The target was a bacterial sensory transduction regulator from Rhodobacterales.

Target sequence: MKYLSLVTAAALFALPGFAQAQNIVAKNATSIANFFDEEGVAFEVTTDDVGDPKIKVDYYGNDFSIYFYGCTDNTNCDAIQFFSGYQTDGGVRLSKVNEWNTENRFGRAYISEEGSARIEFDIYLGNDGMDPDDFAETLGIWSRIVQDFETLIDW

Starting nanobody binder, numbered sequentially along the chain: QVQLVESGGGSVQPGGSLRLSCVVSGYTDEVKYMGWFRQVPGKGLEWVSGINTKKGRTYYADSVKGRFTISQDNAKNTVYLQMNSLKPEDTAMYYCAAITFGPVFDPDDLYWGKGTQVTVSS

Backbone model:
Amino acid sequence: MKYLSLVTAAALFALPGFAQAQNIVAKNATSIANFFDEEGVAFEVTTDDVGDPKIKVDYYGNDFSIYFYGCTDNTNCDAIQFFSGYQTDGGVRLSKVNEWNTENRFGRAYISEEGSARIEFDIYLGNDGMDPDDFAETLGIWSRIVQDFETLIDW
Amino acid sequence: QVQLVESGGGSVQPGGSLRLSCVVSGYTDEVKYMGWFRQVPGKGLEWVSGINTKKGRTYYADSVKGRFTISQDNAKNTVYLQMNSLKPEDTAMYYCAAITFGPVFDPDDLYWGKGTQVTVSS
């Protein structure tokens, strides 16, 4: 009598997709793509100019790219980089960028050889990666950094 | 998806004016930035001007400030480049470009037109 009820209850709670969060890894784009799918945000998986994975994402109104680094044969990467770039009047001087870098944690800003303003945030993931909740917090930090940088460059 | 067609190129003498047009079709509501680039024969691609199509903010390379004006007509899905006081150095193939995915500016991720030739010679 007692064991028949336990067997029935156990079968009802074994849903395959429930609590199946995976760590965020740079090995390939899959874990990050799955994270964005579960968040319901728009993204595209593509490649950079040397064939390494790249993701373009609209994260709650914050559009940016994710590059993959430390790759072997365009896969098995160990790091990612959040990237945003802007082509403006060139009104952002090197001294202003340097001041921003000294006043802000996380991310680094620079002016490219072509004069575009850029901000990057590198994340080493290694083999074990990052907890997806920590990745969500990291995206929040990045979103604030990008907003502050866009104000600096008058975008 | 998004398609861009330039027009308005041609030949003018120094000091003359031209107006380039870029007609955008496809998923035009997704366009967030439009830019003009140019390529001088034997040289690399040079950014000329851009517009944040959502905020209306305009940007110009130092070489064209005060002479060129970028504008948009959303009713016609068209971006214009008014080029005044043209110089021989402005001779180039002019390309219209669009970004549909926010302010991230990566030349490899742009939608491009086929270009229109501008020639300034005496």
């Amino acid at each position: 009598m007692k064991y028949l009820s336990l067997v029935t209850a156990a079968a009802l709670f074994a849903l395959p997709g429930f609590a199946q969060a995976q760590n965020i890894v740079a090995k390939n784009a899959t874990s990050i793509a799955n994270f964005f799918d579960e968040e319901g945000v728009a993204f595209e998986v593509t490649t950079d100019d040397v064939g390494d994975p790249k993701i373009k994402v609209d994260y709650y109104g914050n559009d940016f790219s994710i590059y993959f680094y430390g790759c072997t044969d365009n896969t098995n990467c160990d790091a990612i980089q959040f990237f945003s770039g802007y082509q403006t009047d060139g009104g952002v001087r090197l001294s202003k960028v340097n001041e921003w870098n000294t006043e802000n944690r996380f991310g680094r800003a620079y002016i490219s050889e072509e004069g575009s303003a850029r901000i990057e945030f590198d994340i080493y993931l290694g083999n074990d990666g990052m907890d997806p909740d920590d990745f969500a917090e990291t995206l929040g930090i990045w979103s604030r950094i990008v907003q502050d940088f866009e104000t600096l460059i008058d975008w | 998806q998004v398609q861009l067609v330039e027009s308005g190129g041609g030949s003018v003498q120094p000091g003359g004016s031209l107006r380039l047009s870029c007609v955008v079709s496809g998923y035009t509501d997704e366009v967030k930035y439009m830019g003009w680039f140019r390529q001088v024969p034997g040289k690399g691609l040079e950014w000329v001007s851009g517009i944040n199509t959502k905020k209306g903010r305009t940007y110009y390379a130092d070489s064209v400030k005060g002479r060129f004006t970028i504008s948009q007509d959303n009713a016609k899905n068209t971006v214009y480049l008014q080029m005044n006081s043209l110089k021989p150095e402005d001779t180039a193939m002019y390309y219209c470009a669009a970004i549909t995915f926010g302010p991230v500016f990566d030349p490899d991720d742009l939608y491009w037109g086929k270009g229109t030739q501008v020639t300034v010679s005496s």

All structures and binding effects described here were predicted by computation, and none was measured experimentally.

## Round 1

Asn52Pro+Asp109Gly ranked far below the starting design, which remained the baseline. The variant could not be placed reliably on the target. Asp109 in CDR3 had formed a salt bridge with target Lys54, which glycine cannot do, and proline may have distorted CDR2, where Asn52 had only grazed target Trp155.

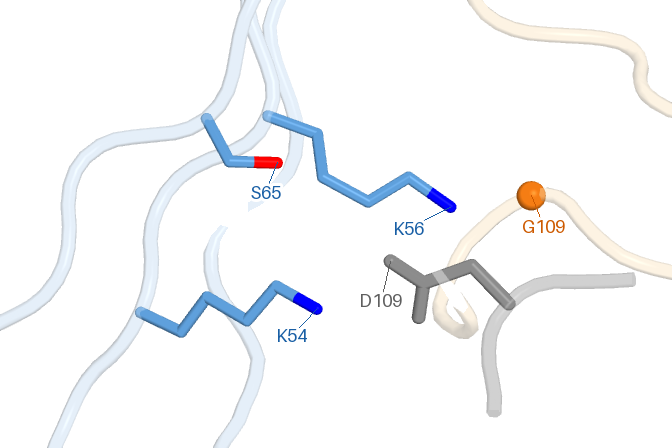
Asp109Gly, laid onto the earlier pose near target Lys54, Lys56 and Ser65, with the old side chain gray, the new one orange and target residues blue. Throughout, dashed lines are the polar contacts of just the one model drawn; the discussion ignores those that don't recur across predictions.

## Round 2

With Arg57Lys+Phe101Trp+Pro103Gly, predicted affinity rose, and this became the baseline. In CDR2, Lys57 kept the salt bridge to target Asp154 but lost arginine's backbone hydrogen bonds. In CDR3, the larger Trp101 moved from target Lys56 and Val57 to Ala42, Phe43 and Glu44. Gly103 gave up proline's packing, while binder Phe105 gained contact with target Gly85 and Tyr86, suggesting that a more flexible loop settled closer.

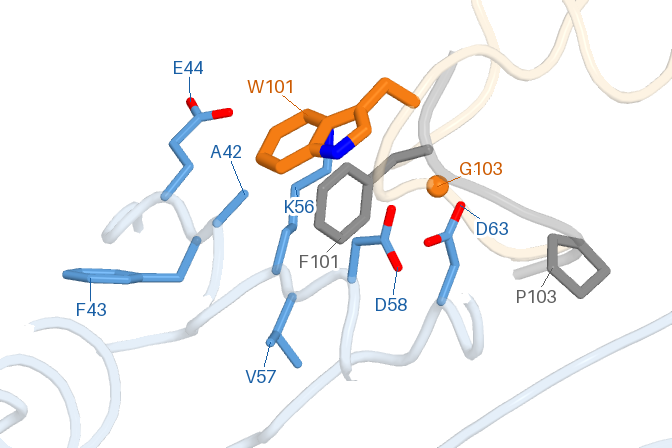
Phe101Trp+Pro103Gly with target Ala42, Phe43, Glu44, Lys56, Asp58 and Asp63.

## Round 3

Tyr33Met+Tyr59Lys was predicted to be highly damaging and was dropped. No dependable binding geometry emerged. Both tyrosines, in CDR1 and CDR2 respectively, had rested against target Trp155, and Tyr59 had also hydrogen-bonded to the backbone of target Asp154. Flexible side chains were probably poor substitutes for these flat rings.

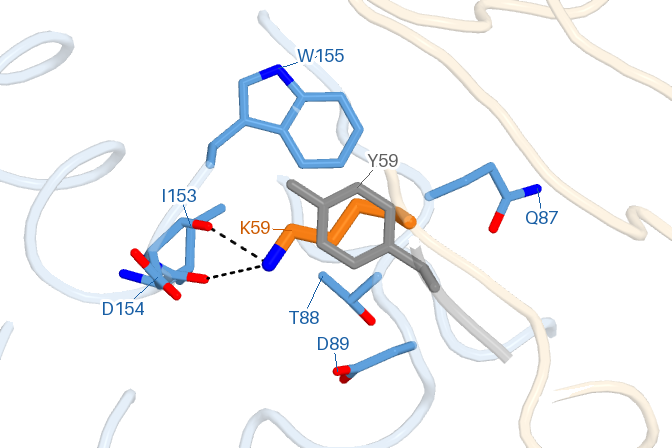
Tyr59Lys with target Thr88, Asp89, Asp154 and Trp155.

## Round 4

Tyr33Asp+Lys57Leu+Phe105Leu scored far below the baseline and was discarded. Its position on the target was uncertain. The mutations removed a ring from beside target Trp155, the charge paired with target Asp154, and the ring lying along target Gly85 to Gln87. Any of these losses could have contributed.

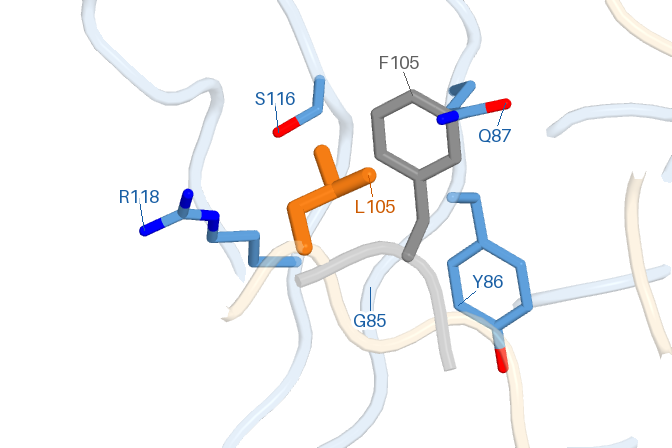
Phe105Leu with target Gly85, Tyr86, Gln87 and Ser116.

## Round 5

Predicted affinity fell sharply with Gly102Asn+Phe105Ile, so the baseline stood. The complex could not be modelled reliably. Gly102 had hydrogen-bonded through its backbone to target Asp63, and Phe105 to the backbone of target Gly85. A side chain at 102 or branching at 105 may have disturbed this close approach.

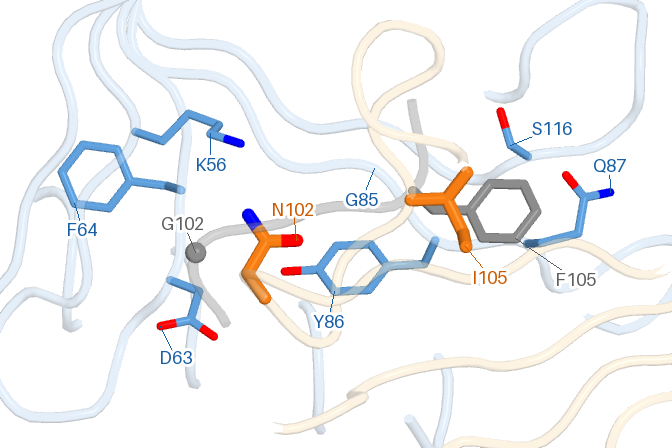
Gly102Asn+Phe105Ile with target Asp63, Gly85, Tyr86 and Gln87.

## Round 6

Lys32Arg+Asp108Glu ranked higher and was carried forward. In CDR1, Arg32 kept the salt bridge to target Asp63 and added another to Asp58. In CDR3, Glu108 stayed near the like charge of target Asp49, but now formed a salt bridge with target Lys54 and hydrogen bonds to Tyr67 and the Asp49 backbone. Longer reach with unchanged charge plausibly helped at either site.

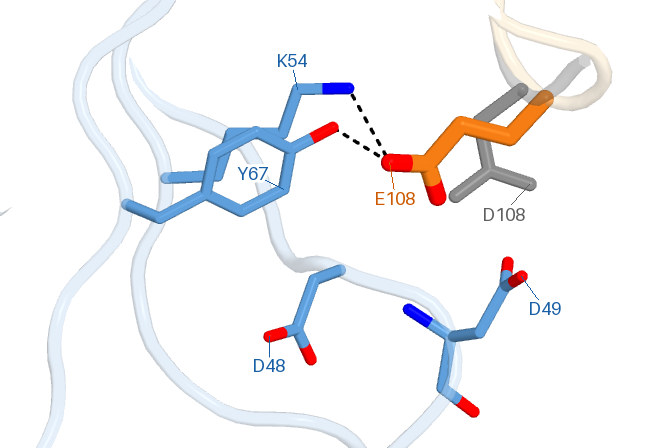
Asp108Glu with target Asp49, Lys54 and Tyr67.

## Round 7

Tyr33Gly+Lys54Leu+Phe105Val+Glu108Leu was expected to hurt binding severely and was not kept. No trustworthy complex was obtained. The binder's Lys54, in CDR2, had only brushed target Gly61, so likelier causes were the loss of the rings at 33 and 105 or of the polar contacts of Glu108, which leucine cannot make.

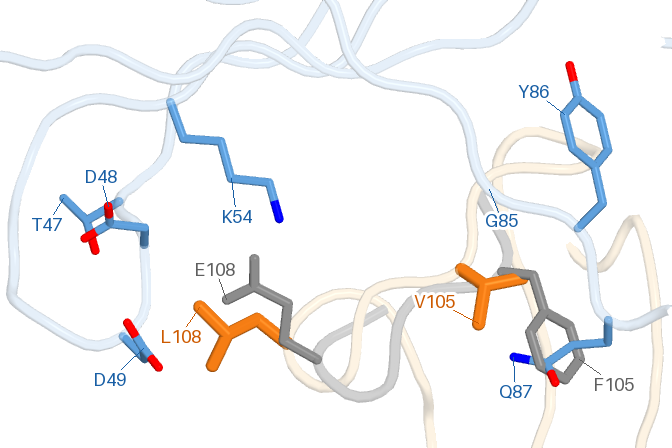
Phe105Val+Glu108Leu with target Asp49, Lys54, Gly85, Tyr86 and Gln87.

## Round 8

Val104Thr+Phe105Val ranked far lower, leaving the baseline unchanged. Thr104 met the same target residues as valine had, Phe64, Phe83 and Ser84, possibly at the cost of placing a hydroxyl against aromatic rings. Val105 kept the backbone hydrogen bond to target Gly85 but no longer packed against Gly85 or Ser116. Binder Gly102 also lost its bond to target Asp63, and Lys57 its contact with target Trp155.

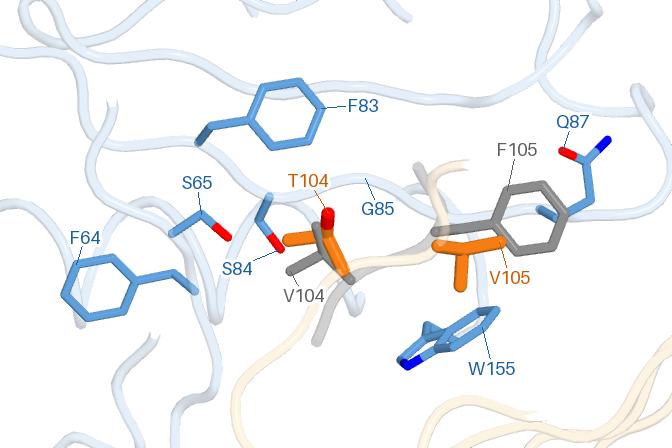
Val104Thr+Phe105Val with target Phe64, Phe83, Ser84, Gly85 and Gln87.

## Round 9

Arg32Ile+Val104Thr+Phe105Val+Leu110Tyr scored above the baseline and replaced it. The binder shifted on the target: Thr104 took over the backbone hydrogen bond to target Gly85, and Val105 lay against target Phe83 and Gly85 to Gln87. Binder Tyr33 gained a bond to the target Gln87 backbone, and Trp101 moved onto target Lys56 and Asp63.

Comparison with round 8 implicated Arg32Ile, Leu110Tyr or both in the reversal. Yet Ile32 gave up arginine's salt bridges and Tyr110, in CDR3, only skimmed target Gln87, so their effect was probably indirect, through the new arrangement.

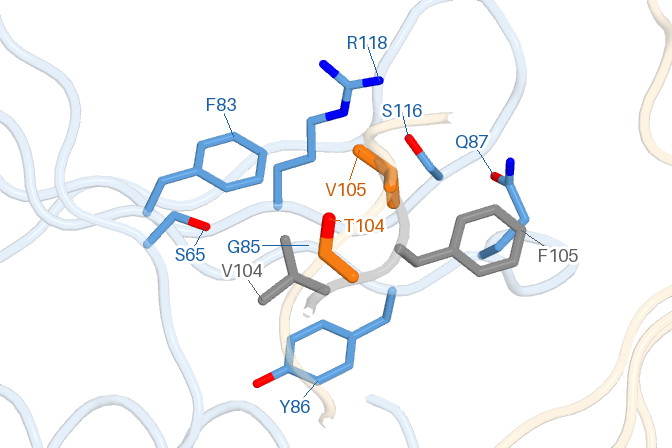
Val104Thr+Phe105Val with target Phe83, Gly85, Tyr86, Gln87 and Ser116.

## Round 10

Tyr33Arg+Tyr110Lys caused a large fall in predicted affinity and was set aside. The variant had no well-defined placement. Tyr33 had contacted target Gln87 and Trp155 and hydrogen-bonded to the Gln87 backbone, a role that a long, charged arginine may not fill. Tyr110 had little direct contact to lose.

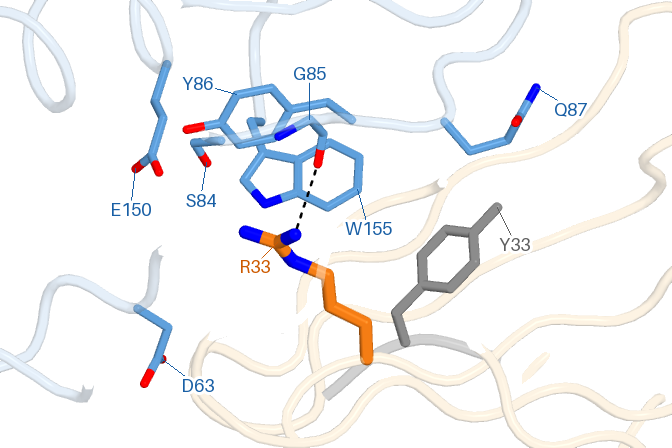
Tyr33Arg with target Tyr86, Gln87 and Trp155.

## Round 11

Ile32Lys+Met34Val+Trp101Tyr+Thr104Val scored far lower and was not adopted. Lys32 restored a salt bridge to target Asp63, and position 34 in CDR1 stayed out of contact. However, Tyr101 left target Asp63, Phe64 and Ser65 for Val57 and Asp58, Val104 lost the backbone bond to target Gly85, and Val105 packed less extensively. Poorer seating of CDR3 apparently outweighed the charge pair.

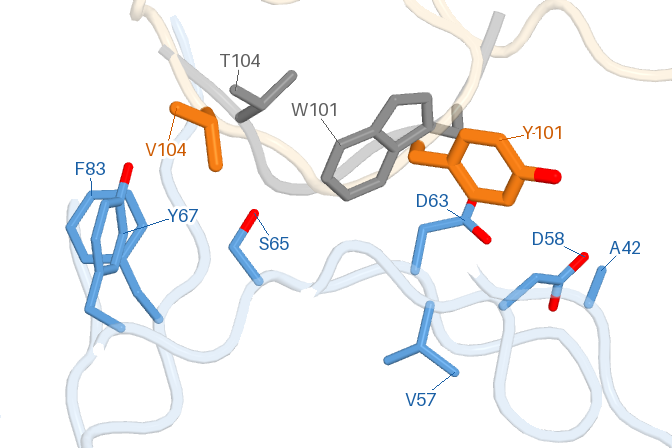
Trp101Tyr+Thr104Val with target Val57, Asp58, Asp63, Ser65 and Phe83.

## Round 12

Tyr59Phe+Gly102Ala+Tyr110Gly was predicted to be strongly damaging, and the baseline was retained. Phe59 still contacted target Thr88 and Trp155 but lacked the hydroxyl to bond with the Asp154 backbone. Ala102 touched target Asp63 without glycine's hydrogen bond, and Gly110 made no lasting contact. Binder Tyr33 also lost its bond to target Gln87, suggesting that preserved packing could not replace these polar anchors.

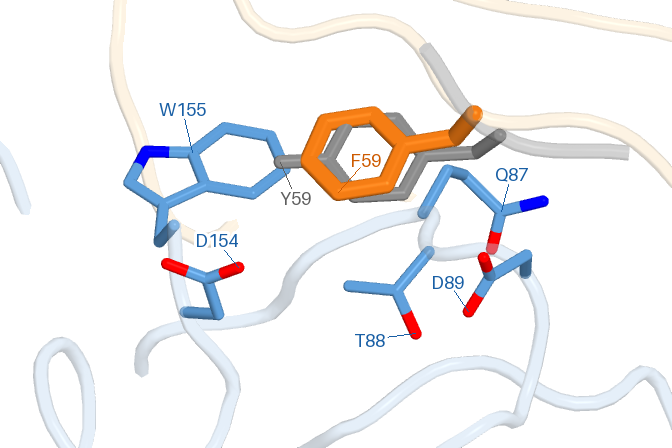
Tyr59Phe with target Thr88, Asp89, Asp154 and Trp155.

## Round 13

Ile32Tyr+Gly103Leu+Val105Phe ranked far beneath the baseline and was abandoned. Its binding mode was unresolved. Ile32 had made no stable contact, but Gly103 had paired backbone to backbone with target Gly85, and Val105 lay alongside. Although phenylalanine had fitted at 105 earlier, added bulk at 103 or 105 may have crowded the shifted loop.

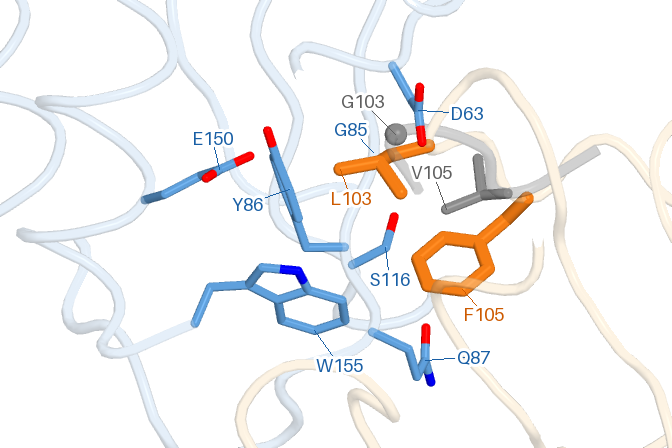
Gly103Leu+Val105Phe with target Asp63, Gly85, Tyr86 and Gln87.

## Round 14

Predicted affinity dropped steeply with Gly103Thr+Tyr110Leu, and neither mutation was kept. Thr103 itself added hydrogen bonds to target Ser84 and Gly85 and contact with Tyr86, while Leu110 lost the faint contact with target Gln87. Binder Trp101 moved from target Phe64 and Ser65 back to Ala42 and Phe43, and Tyr33 lost its Gln87 bond. The local gains seemingly did not offset this rearrangement.

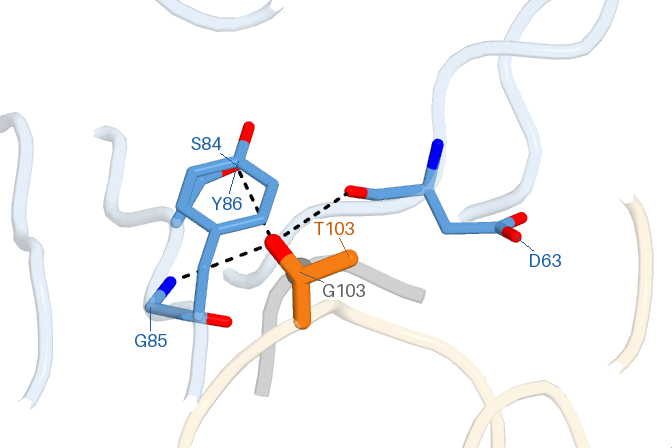
Gly103Thr with target Asp63, Ser84, Gly85 and Tyr86.

## Round 15

Glu30Ser+Ile32Lys+Thr53Arg scored below the baseline and was not retained. Lys32 formed a salt bridge with target Asp63, whereas positions 30 in CDR1 and 53 in CDR2 made no persistent contact before or after. The contacts did not explain the decline.

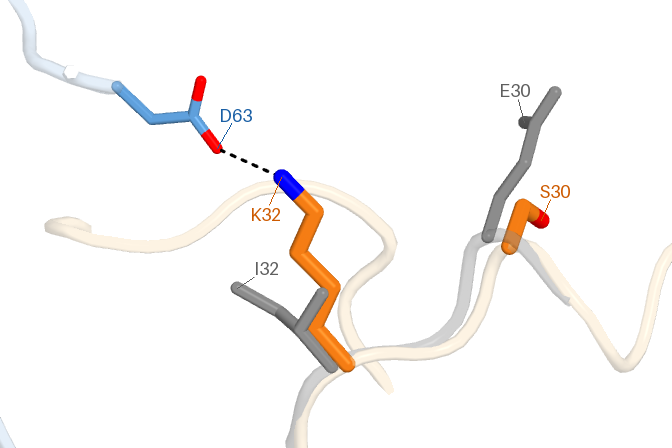
Glu30Ser+Ile32Lys with target Asp63.

## Final design and target preferences

The best design came from round 9. It ranked far above the start, had a confidently predicted interface, and carried Lys32Ile+Arg57Lys+Phe101Trp+Pro103Gly+Val104Thr+Phe105Val+Asp108Glu+Leu110Tyr.

Final sequence: QVQLVESGGGSVQPGGSLRLSCVVSGYTDEVIYMGWFRQVPGKGLEWVSGINTKKGKTYYADSVKGRFTISQDNAKNTVYLQMNSLKPEDTAMYYCAAITWGGTVDPEDYYWGKGTQVTVSS

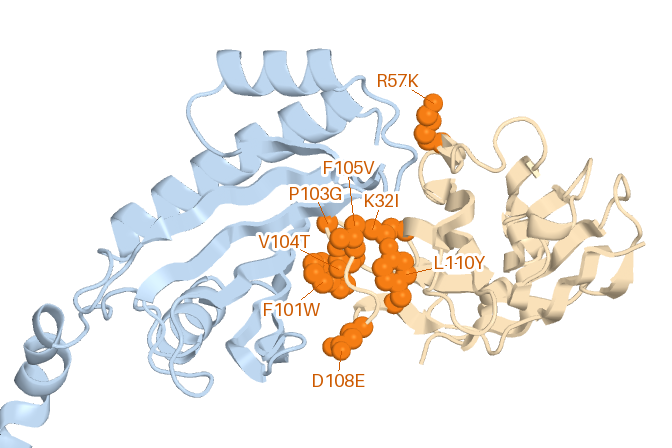
The final complex, with the target pale blue, the binder pale orange and side chains that differ from the start as orange spheres.

Because mutations were always combined, preferences at single positions remained inferences. The predictions favored a CDR3 lying close against the target's strands: a large aromatic Trp101 over target Lys56 and Asp63 to Ser65, glycines at 102 and 103, and backbone hydrogen bonds from Gly102 to target Asp63 and from Gly103 and Thr104 to target Gly85. Thr104 and the compact, hydrophobic Val105 were favored only alongside Ile32 and Tyr110.

Around target Gln87, Thr88 and Trp155, the predictions favored aromatic residues: Tyr33 and Tyr59, both also hydrogen-bonding to the target backbone, supported by framework Trp47. Complementary charges completed the interface, with binder Lys57 facing target Asp154, Lys65 facing target Asp89, Asp106 facing target Lys54, and Asp109 facing target Lys54 and Lys56. Binder Lys55 also bonded to the backbone of target Trp155.

The predictions argued against replacing Tyr33 or Tyr59, enlarging either CDR3 glycine, or removing the loop's acidic residues. Added local contacts, such as a salt bridge from position 32 in the final arrangement, did not guarantee a higher rank.